The starting design was a nanobody (VHH) of 113 residues, modelled against an anti-sigma factor antagonist from Chloracidobacterium, or possibly one domain of it. Numbering is sequential along each chain.

Target: MTITERTKDGIAILELQGSILLGNGDTLLREHVSRLLAQGSRGVVFNLAGVPYVDSSGLGEIVRAMTSIKRAGGRLKLASPSRRLVDILNITKLSSILETYDTEEAAVASFQAAS

Starting design: DVQLQASGGGSVQAGGSLRLSCVASQNIGTFLVLGWYRQVPGSQRERVALIISDLPIYAGSVEGRFTISRDNAKNSIYLQMNNLKPEDSAVYYCRALSSGSYWGQGTQVTVSS

A model of the two together, with the target as the first chain:
Amino acid sequence: MTITERTKDGIAILELQGSILLGNGDTLLREHVSRLLAQGSRGVVFNLAGVPYVDSSGLGEIVRAMTSIKRAGGRLKLASPSRRLVDILNITKLSSILETYDTEEAAVASFQAAS
Amino acid sequence: DVQLQASGGGSVQAGGSLRLSCVASQNIGTFLVLGWYRQVPGSQRERVALIISDLPIYAGSVEGRFTISRDNAKNSIYLQMNNLKPEDSAVYYCRALSSGSYWGQGTQVTVSS
Repeated sequence: MTITERTKDGIAILELQGSILLGNGDTLLREHVSRLLAQGSRGVVFNLAGVPYVDSSGLGEIVRAMTSIKRAGGRLKLASPSRRLVDILNITKLSSILETYDTEEAAVASFQAAS
Repeated sequence: DVQLQASGGGSVQAGGSLRLSCVASQNIGTFLVLGWYRQVPGSQRERVALIISDLPIYAGSVEGRFTISRDNAKNSIYLQMNNLKPEDSAVYYCRALSSGSYWGQGTQVTVSS
């Protein structure tokens, strides 16, 4: 439904809220990611604390964002994903390319460890 | 329950091609994730290629050489494998994930030098 954009320590943060992945939110997410990349952002965090459920359309949009960011030389990380999403990423073996963290702070800090 | 039947494996020389097929007993349009995994003895199954919604995702080692596709009318998913290398030798398993996770029986691919 809504996306709030923030910056912390040079990392772009998209805070996703509500049913963005079920309704009109998939175009909105693509637009935010495209703009961040055009502005030169390469470290991106999706804060999913406000997203209790992800269907196949929503999972597809997260993976599309990851692909777009990786192609531009960046990295997408997920913060505070639902247990269901974590299970899906582990079961599918996507966790190696879509890293998850319990908190936004941990996800942001992880970019410093990768330098 | 969903039944998956994998086929199309075989032996080829390096540089050759194979096309794997996987037929589902139910409509594949309802699955969250469809894809192919492979396993070498003594290792875990590794992700080769997935379709999530309409977006294909490939492991780096096969990108540009393999193409995953699906045909909803035939309840089938496919893996076109080109420019095969000996390192691609494995048992290939198709998978469908929804509320449950379903695996095919596997099909052996052997690539000789």

The nanobody sat on a largely helical, hydrophobic surface. CDR1 residue L32 rested against target S56, L59 and I88, and V33 against target T92. In CDR2, L50 covered target L94, I52 met target L59, L55 lay across target V63 and R64, and I57 also touched that valine. Framework residues Y37 and R47 hydrogen-bonded to the backbone of target T92 and K93, respectively. CDR3 residues R95 and L97 flanked target I91, the arginine bonding to its backbone.

All structures and binding outcomes here were computed, and none was tested experimentally. Each trial was built on and compared with the template, the best design up to that point.

## Trial 1

I57->L + L97->V strengthened the modelled interaction. In CDR2, L57 kept the isoleucine's contact with target V63 and also reached target I97, perhaps because leucine branches farther from the backbone. In CDR3, the shorter V97 lay against target T92 instead of I91. Both replacements entered the template, their separate contributions unknown.

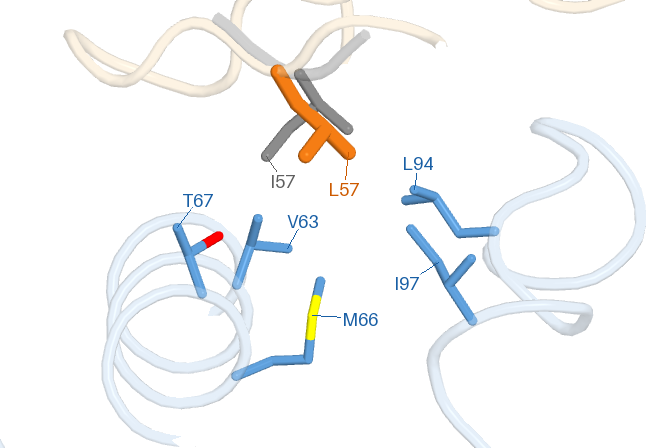
I57->L near target V63 and I97, with the old side chain gray, the new one orange and target residues blue. Throughout, dashed lines are the polar contacts of just the one model drawn; the description keeps to bonds found in a majority of the models.

## Trial 2

I52->T + S53->L + S98->Y was predicted to diminish binding greatly. The complex could not be modelled reliably. Binder I52 had covered target L59, G60 and V63, a nonpolar patch that may suit threonine poorly, while leucine added bulk where S53 had grazed target S56 and S57. CDR3 residue S98 had made a backbone hydrogen bond to target R84.

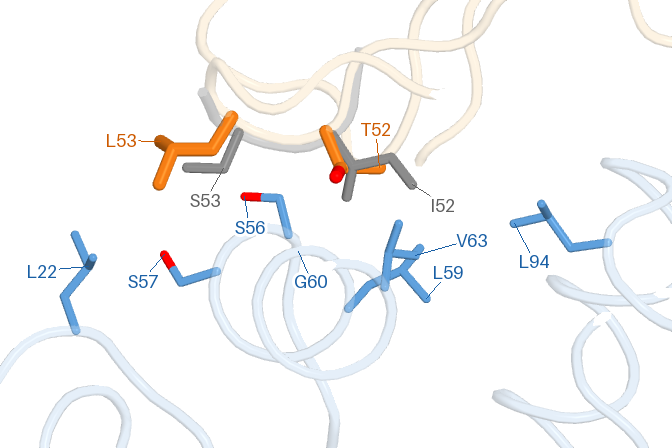
I52->T + S53->L beside target S56, S57, L59 and V63.

## Trial 3

With I52->S + D54->W, predicted binding was sharply reduced. Binder S52 hydrogen-bonded to the backbone of target S56 but gave up the isoleucine's hydrophobic packing. Binder D54 had formed a salt bridge with target R64, whereas tryptophan found no stable partner. The new hydrogen bond apparently could not repay these losses.

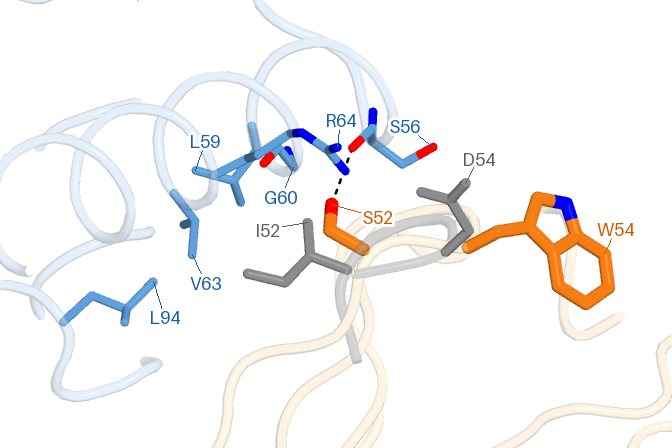
I52->S + D54->W near target S56, L59 and R64.

## Trial 4

F31->G + I52->L was computed to be unfavorable. Binder L52 retained the contacts with target L59, G60 and V63, and CDR1 position 31 only brushed target S56 before and after. However, neighboring L32 came away from target D55, S56 and I88. The phenylalanine may have supported the CDR1 loop, although an effect of the leucine could not be excluded.

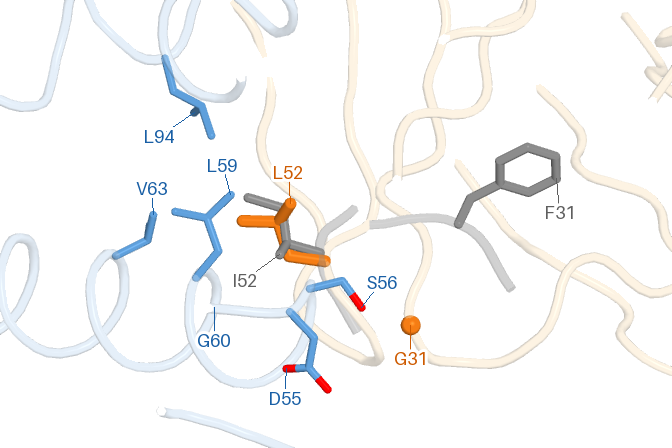
I52->L + F31->G near target D55, S56 and L59.

## Trial 5

L32->I + L50->G + D54->N made the modelled interaction far weaker, leaving no dependable pose. Glycine removed the binder side chain that had covered target L94, asparagine removed the charge paired with target R64, and isoleucine reshaped the CDR1 contact with target D55, S56 and I88. Any of these could have contributed.

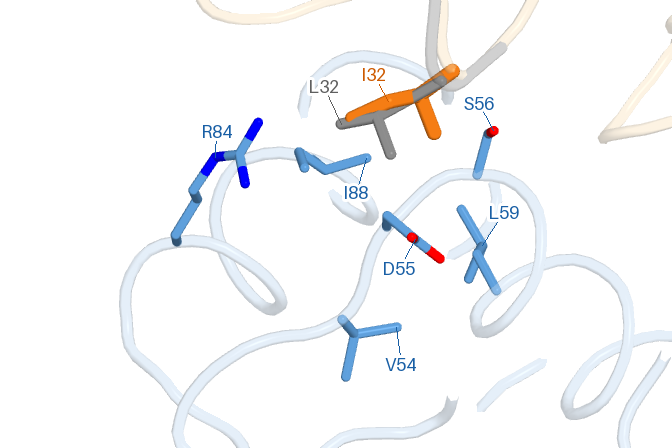
L32->I beside target D55, S56 and I88.

## Trial 6

Predicted binding fell with F31->Q + I52->L. Glutamine, like phenylalanine, scarcely reached target S56, and binder L52 kept the isoleucine's partners. As in trial 4, binder L32 lost target D55, S56 and I88. Glycine's flexibility therefore seemed an unlikely explanation, but both trials removed F31 and introduced L52, so those causes remained entangled.

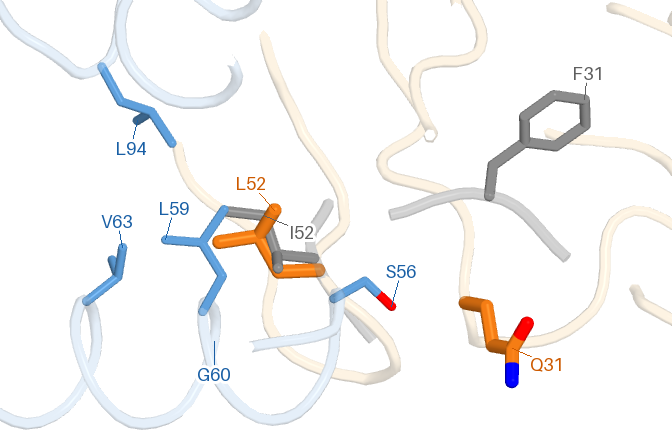
I52->L + F31->Q near target S56, L59 and V63.

## Trial 7

I52->V + S53->G left predicted binding essentially unchanged. Valine still covered target L59, G60 and V63, suggesting that a smaller hydrophobic side chain could serve here. Binder G53 remained at the edge of target S56, where serine had made little contact. The template was retained.

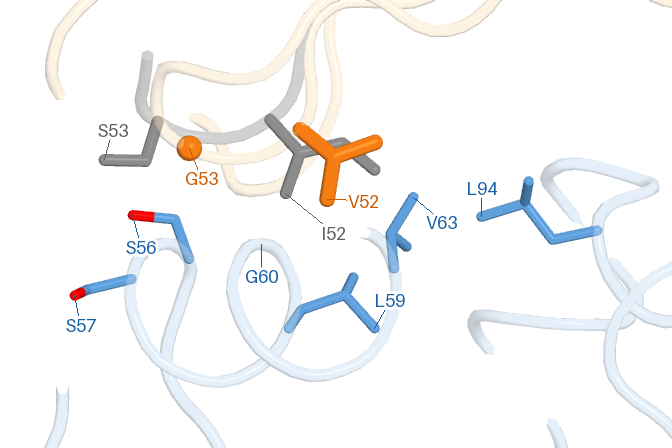
I52->V + S53->G beside target S56, L59, G60 and V63.

## Trial 8

I52->Y + S99->D was computed to be strongly unfavorable. No trustworthy pose emerged. Tyrosine may have been too large for the isoleucine's place against target L59, G60 and V63. CDR3 residue S99 had only skimmed target R84, and the effect of putting a negative charge there could not be separated out.

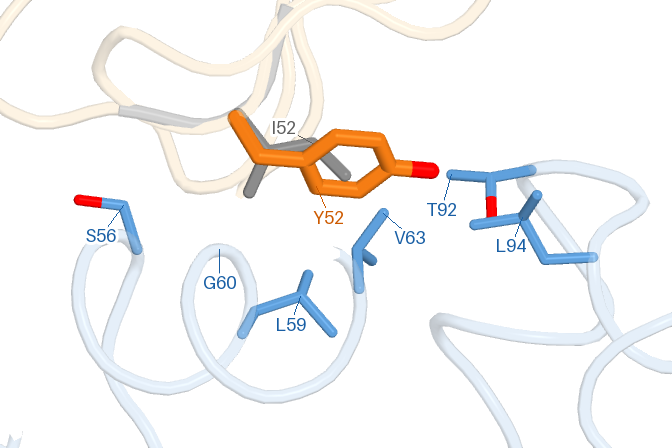
I52->Y facing target L59, G60 and V63.

## Trial 9

S53->G + L55->Y was predicted to boost binding. Binder Y55 preserved the leucine's packing on target G60, V63 and R64 and added a hydrogen bond to target T67. Its ring could cover the helix while its hydroxyl reached a polar partner, a plausible but unisolated source of the gain. Binder G53, like serine, only grazed target S56 and S57, and framework R47 gained a hydrogen bond to target S96. Both replacements were carried forward.

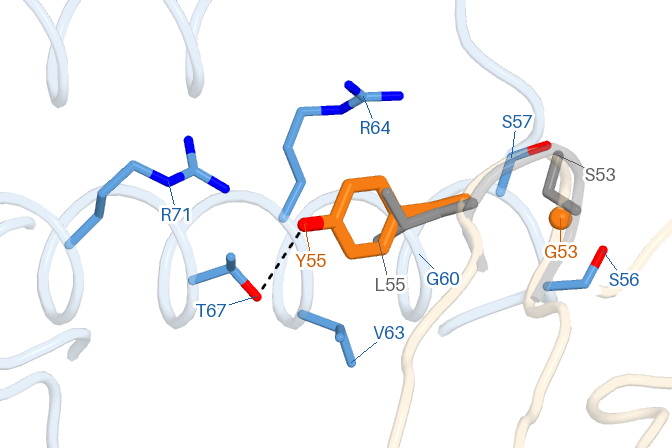
L55->Y + S53->G near target S56, V63, R64 and T67.

## Trial 10

The modelled interaction became much weaker with V33->I + L50->I + Y55->D. The nanobody could not be placed with confidence. Although target R64 was nearby, aspartate lacked the tyrosine's packing surface and probably its reach to target T67. The isoleucines also altered the shapes that had met target T92 and L94.

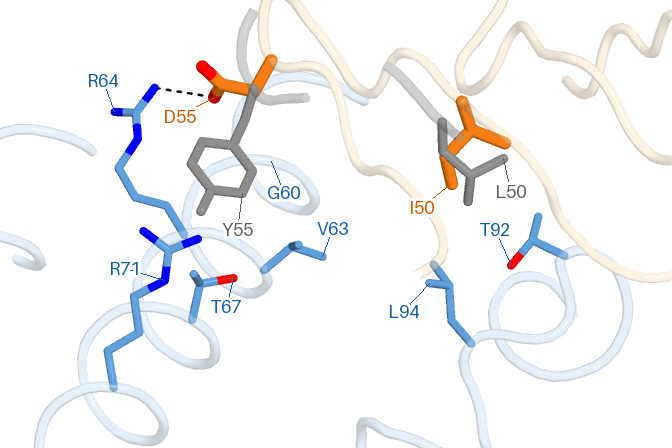
Y55->D + L50->I near target R64, T67 and L94.

## Trial 11

V33->L + G53->L greatly reduced predicted binding, again without a reliable pose. Binder V33 had rested on target T92, and G53 had lain beside target S56 and S57. Leucine at binder position 53 also accompanied the loss of pose in trial 2, suggesting little room there, although it was never tested alone.

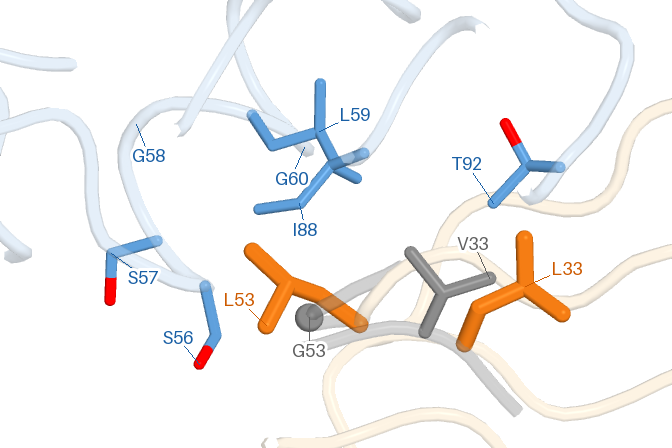
G53->L + V33->L near target S56, S57 and T92.

## Trial 12

I52->M + S99->L made no appreciable difference to predicted binding. Flexible, nonpolar methionine kept the contacts with target L59 and V63, though not G60. Binder L99 just reached target R84, where serine had lacked a steady partner. Neither replacement was adopted in this trial.

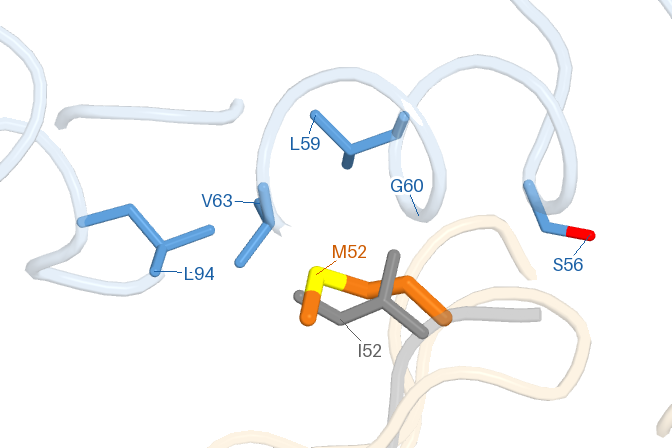
I52->M beside target L59, G60 and V63.

## Trial 13

V33->I + Y55->I weakened the modelled interaction. Binder I33 kept target T92 and added L59, but I55 held only target G60 and R64, losing V63 and the hydrogen bond to T67. Binder I52 also slipped off target V63. The extra CDR1 packing seemingly did not offset the poorer coverage of the helix.

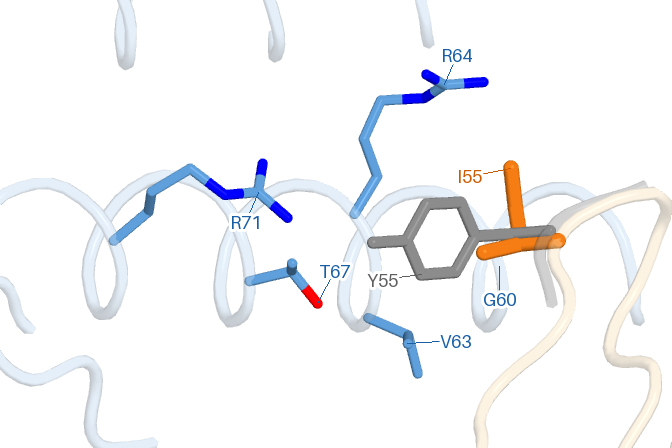
Y55->I beside target G60, V63, R64 and T67.

## Trial 14

Predicted binding was reduced by L50->A + S101->T. Alanine no longer reached target L94, which binder I52 contacted instead. Framework Y37 lost its packing and hydrogen bond with target T92, and binder R95 came close to the like-charged target K93. CDR3 position 101 stayed marginal to target I91, making the shortened CDR2 side chain the likelier cause.

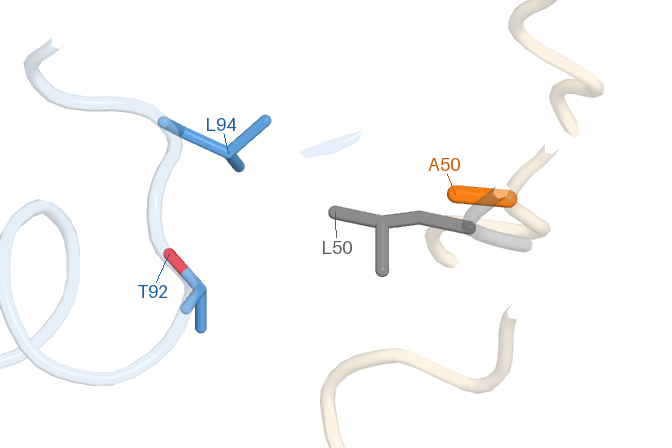
L50->A near target T92 and L94.

## Trial 15

Y55->W + L57->W was predicted to diminish binding substantially. Binder W55 covered target G60, V63, R64 and T67 but lost the hydrogen bond, while W57 kept the leucine's partners, target V63 and I97. Framework Y37 stopped packing against target T92. The large rings may have disturbed the fit, though the contacts did not fully explain so large a decline.

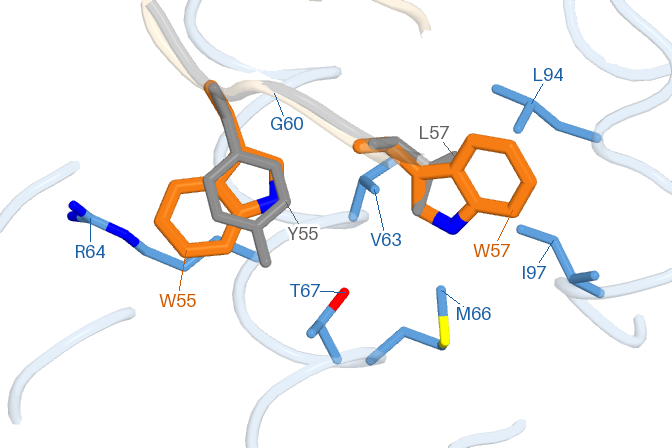
Y55->W + L57->W near target V63, T67 and I97.

## Trial 16

Y55->L + L57->I, which restored two starting residues, made the modelled interaction much weaker. Binder L55 still lay on target G60, V63 and R64 but could not hydrogen-bond to T67. Binder I57 kept target V63 and lost I97, and I52 lost target V63. This supported the joint value of the tyrosine and leucine.

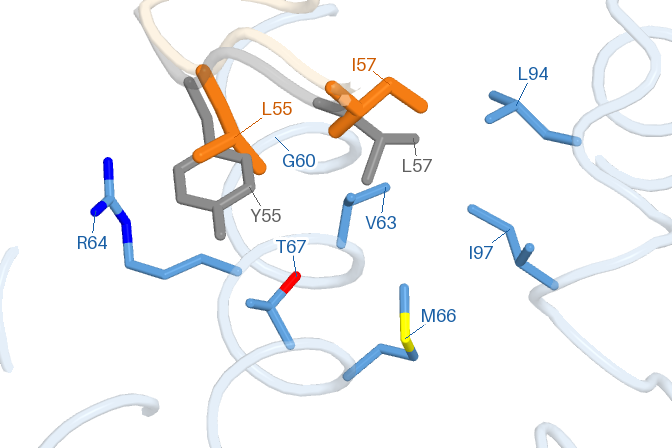
Y55->L + L57->I near target V63, T67 and I97.

## Trial 17

Y55->I + L57->I + R95->S was computed to be unfavorable. Binder I55 lost target V63 and T67, and S95 lost the arginine's packing and backbone hydrogen bond with target I91. Here binder I57 reached target L94 as well as V63 and I97, so isoleucine could make that last contact too. The contacts did not clearly explain why the decline was smaller than in trial 16.

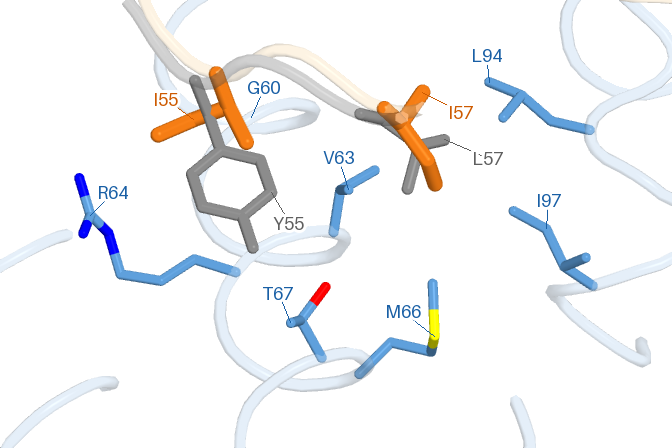
Y55->I + L57->I near target V63, T67, L94 and I97.

## Trial 18

With L32->Q + L50->I + Y55->D, predicted binding dropped steeply. No credible pose was obtained. Glutamine put a polar group where leucine had met target D55, S56 and I88. The other replacements were shared with trial 10, which also lost its pose, so the glutamine was not necessarily responsible.

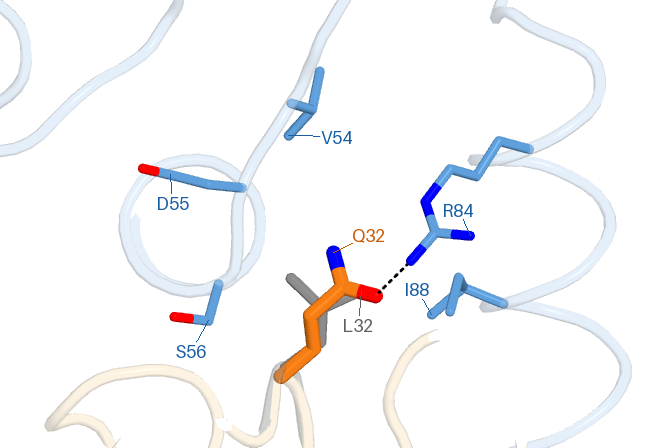
L32->Q beside target D55, S56 and I88.

## Trial 19

Predicted binding was improved by I52->M + R95->K + S98->G. Binder M52 held target L59 and V63 but not G60. Binder K95 kept the backbone hydrogen bond to target I91 without the arginine's packing, and G98 grazed target R84 where serine had grazed I88. Binder V97 gained target I88, while L32 left target D55, S56 and I88. Since methionine had appeared in a neutral pair in trial 12, the CDR3 replacements may have helped by letting that loop settle differently. All three were kept.

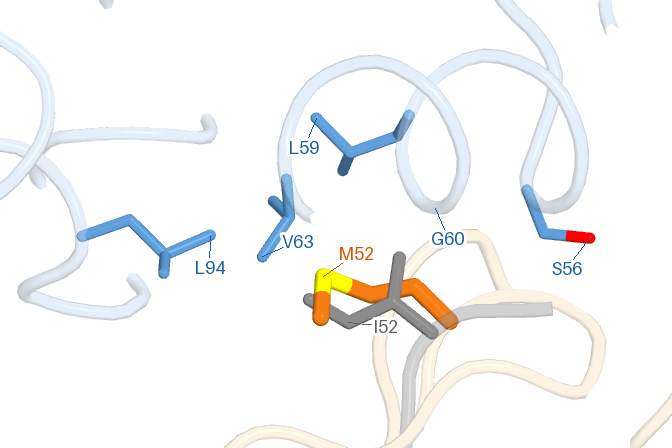
I52->M near target S56, L59 and V63.

## The resulting design

Trial 19 gave the best design, with a confidently modelled interface and far stronger predicted binding than the start. It carried I52->M + S53->G + L55->Y + I57->L + R95->K + L97->V + S98->G.

Final design: DVQLQASGGGSVQAGGSLRLSCVASQNIGTFLVLGWYRQVPGSQRERVALIMGDYPLYAGSVEGRFTISRDNAKNSIYLQMNNLKPEDSAVYYCKAVGSGSYWGQGTQVTVSS

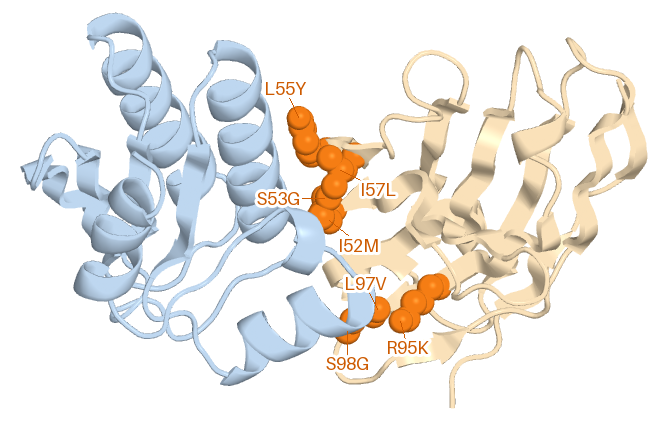
The whole final complex, with the target pale blue, the binder pale orange and side chains that differ from the start as orange spheres.

The predictions favored hydrophobic CDR2 coverage of target L59, V63, L94 and I97. This came from leucine at binder positions 50 and 57 and a medium-sized nonpolar residue at 52, where isoleucine, valine and methionine appeared acceptable. Tyrosine was preferred at binder position 55, packing along the helix and hydrogen-bonding to target T67. Position 53 suited a small residue, and its glycine finally formed a backbone-to-backbone hydrogen bond with target S56.

Around target I88 to K93, the models favored compact packing from binder V33 and V97, with Y37, R47 and a long basic residue at 95 bonding to the target backbone. At the margins, binder R47 also bonded to target S96, and framework E63 formed a salt bridge with target R71.

On evidence drawn entirely from combined replacements, the predictions argued against polar or aromatic residues at binder position 52, leucine at 53, shortening L50, replacing F31, D54 or Y55, and placing tryptophans at both 55 and 57.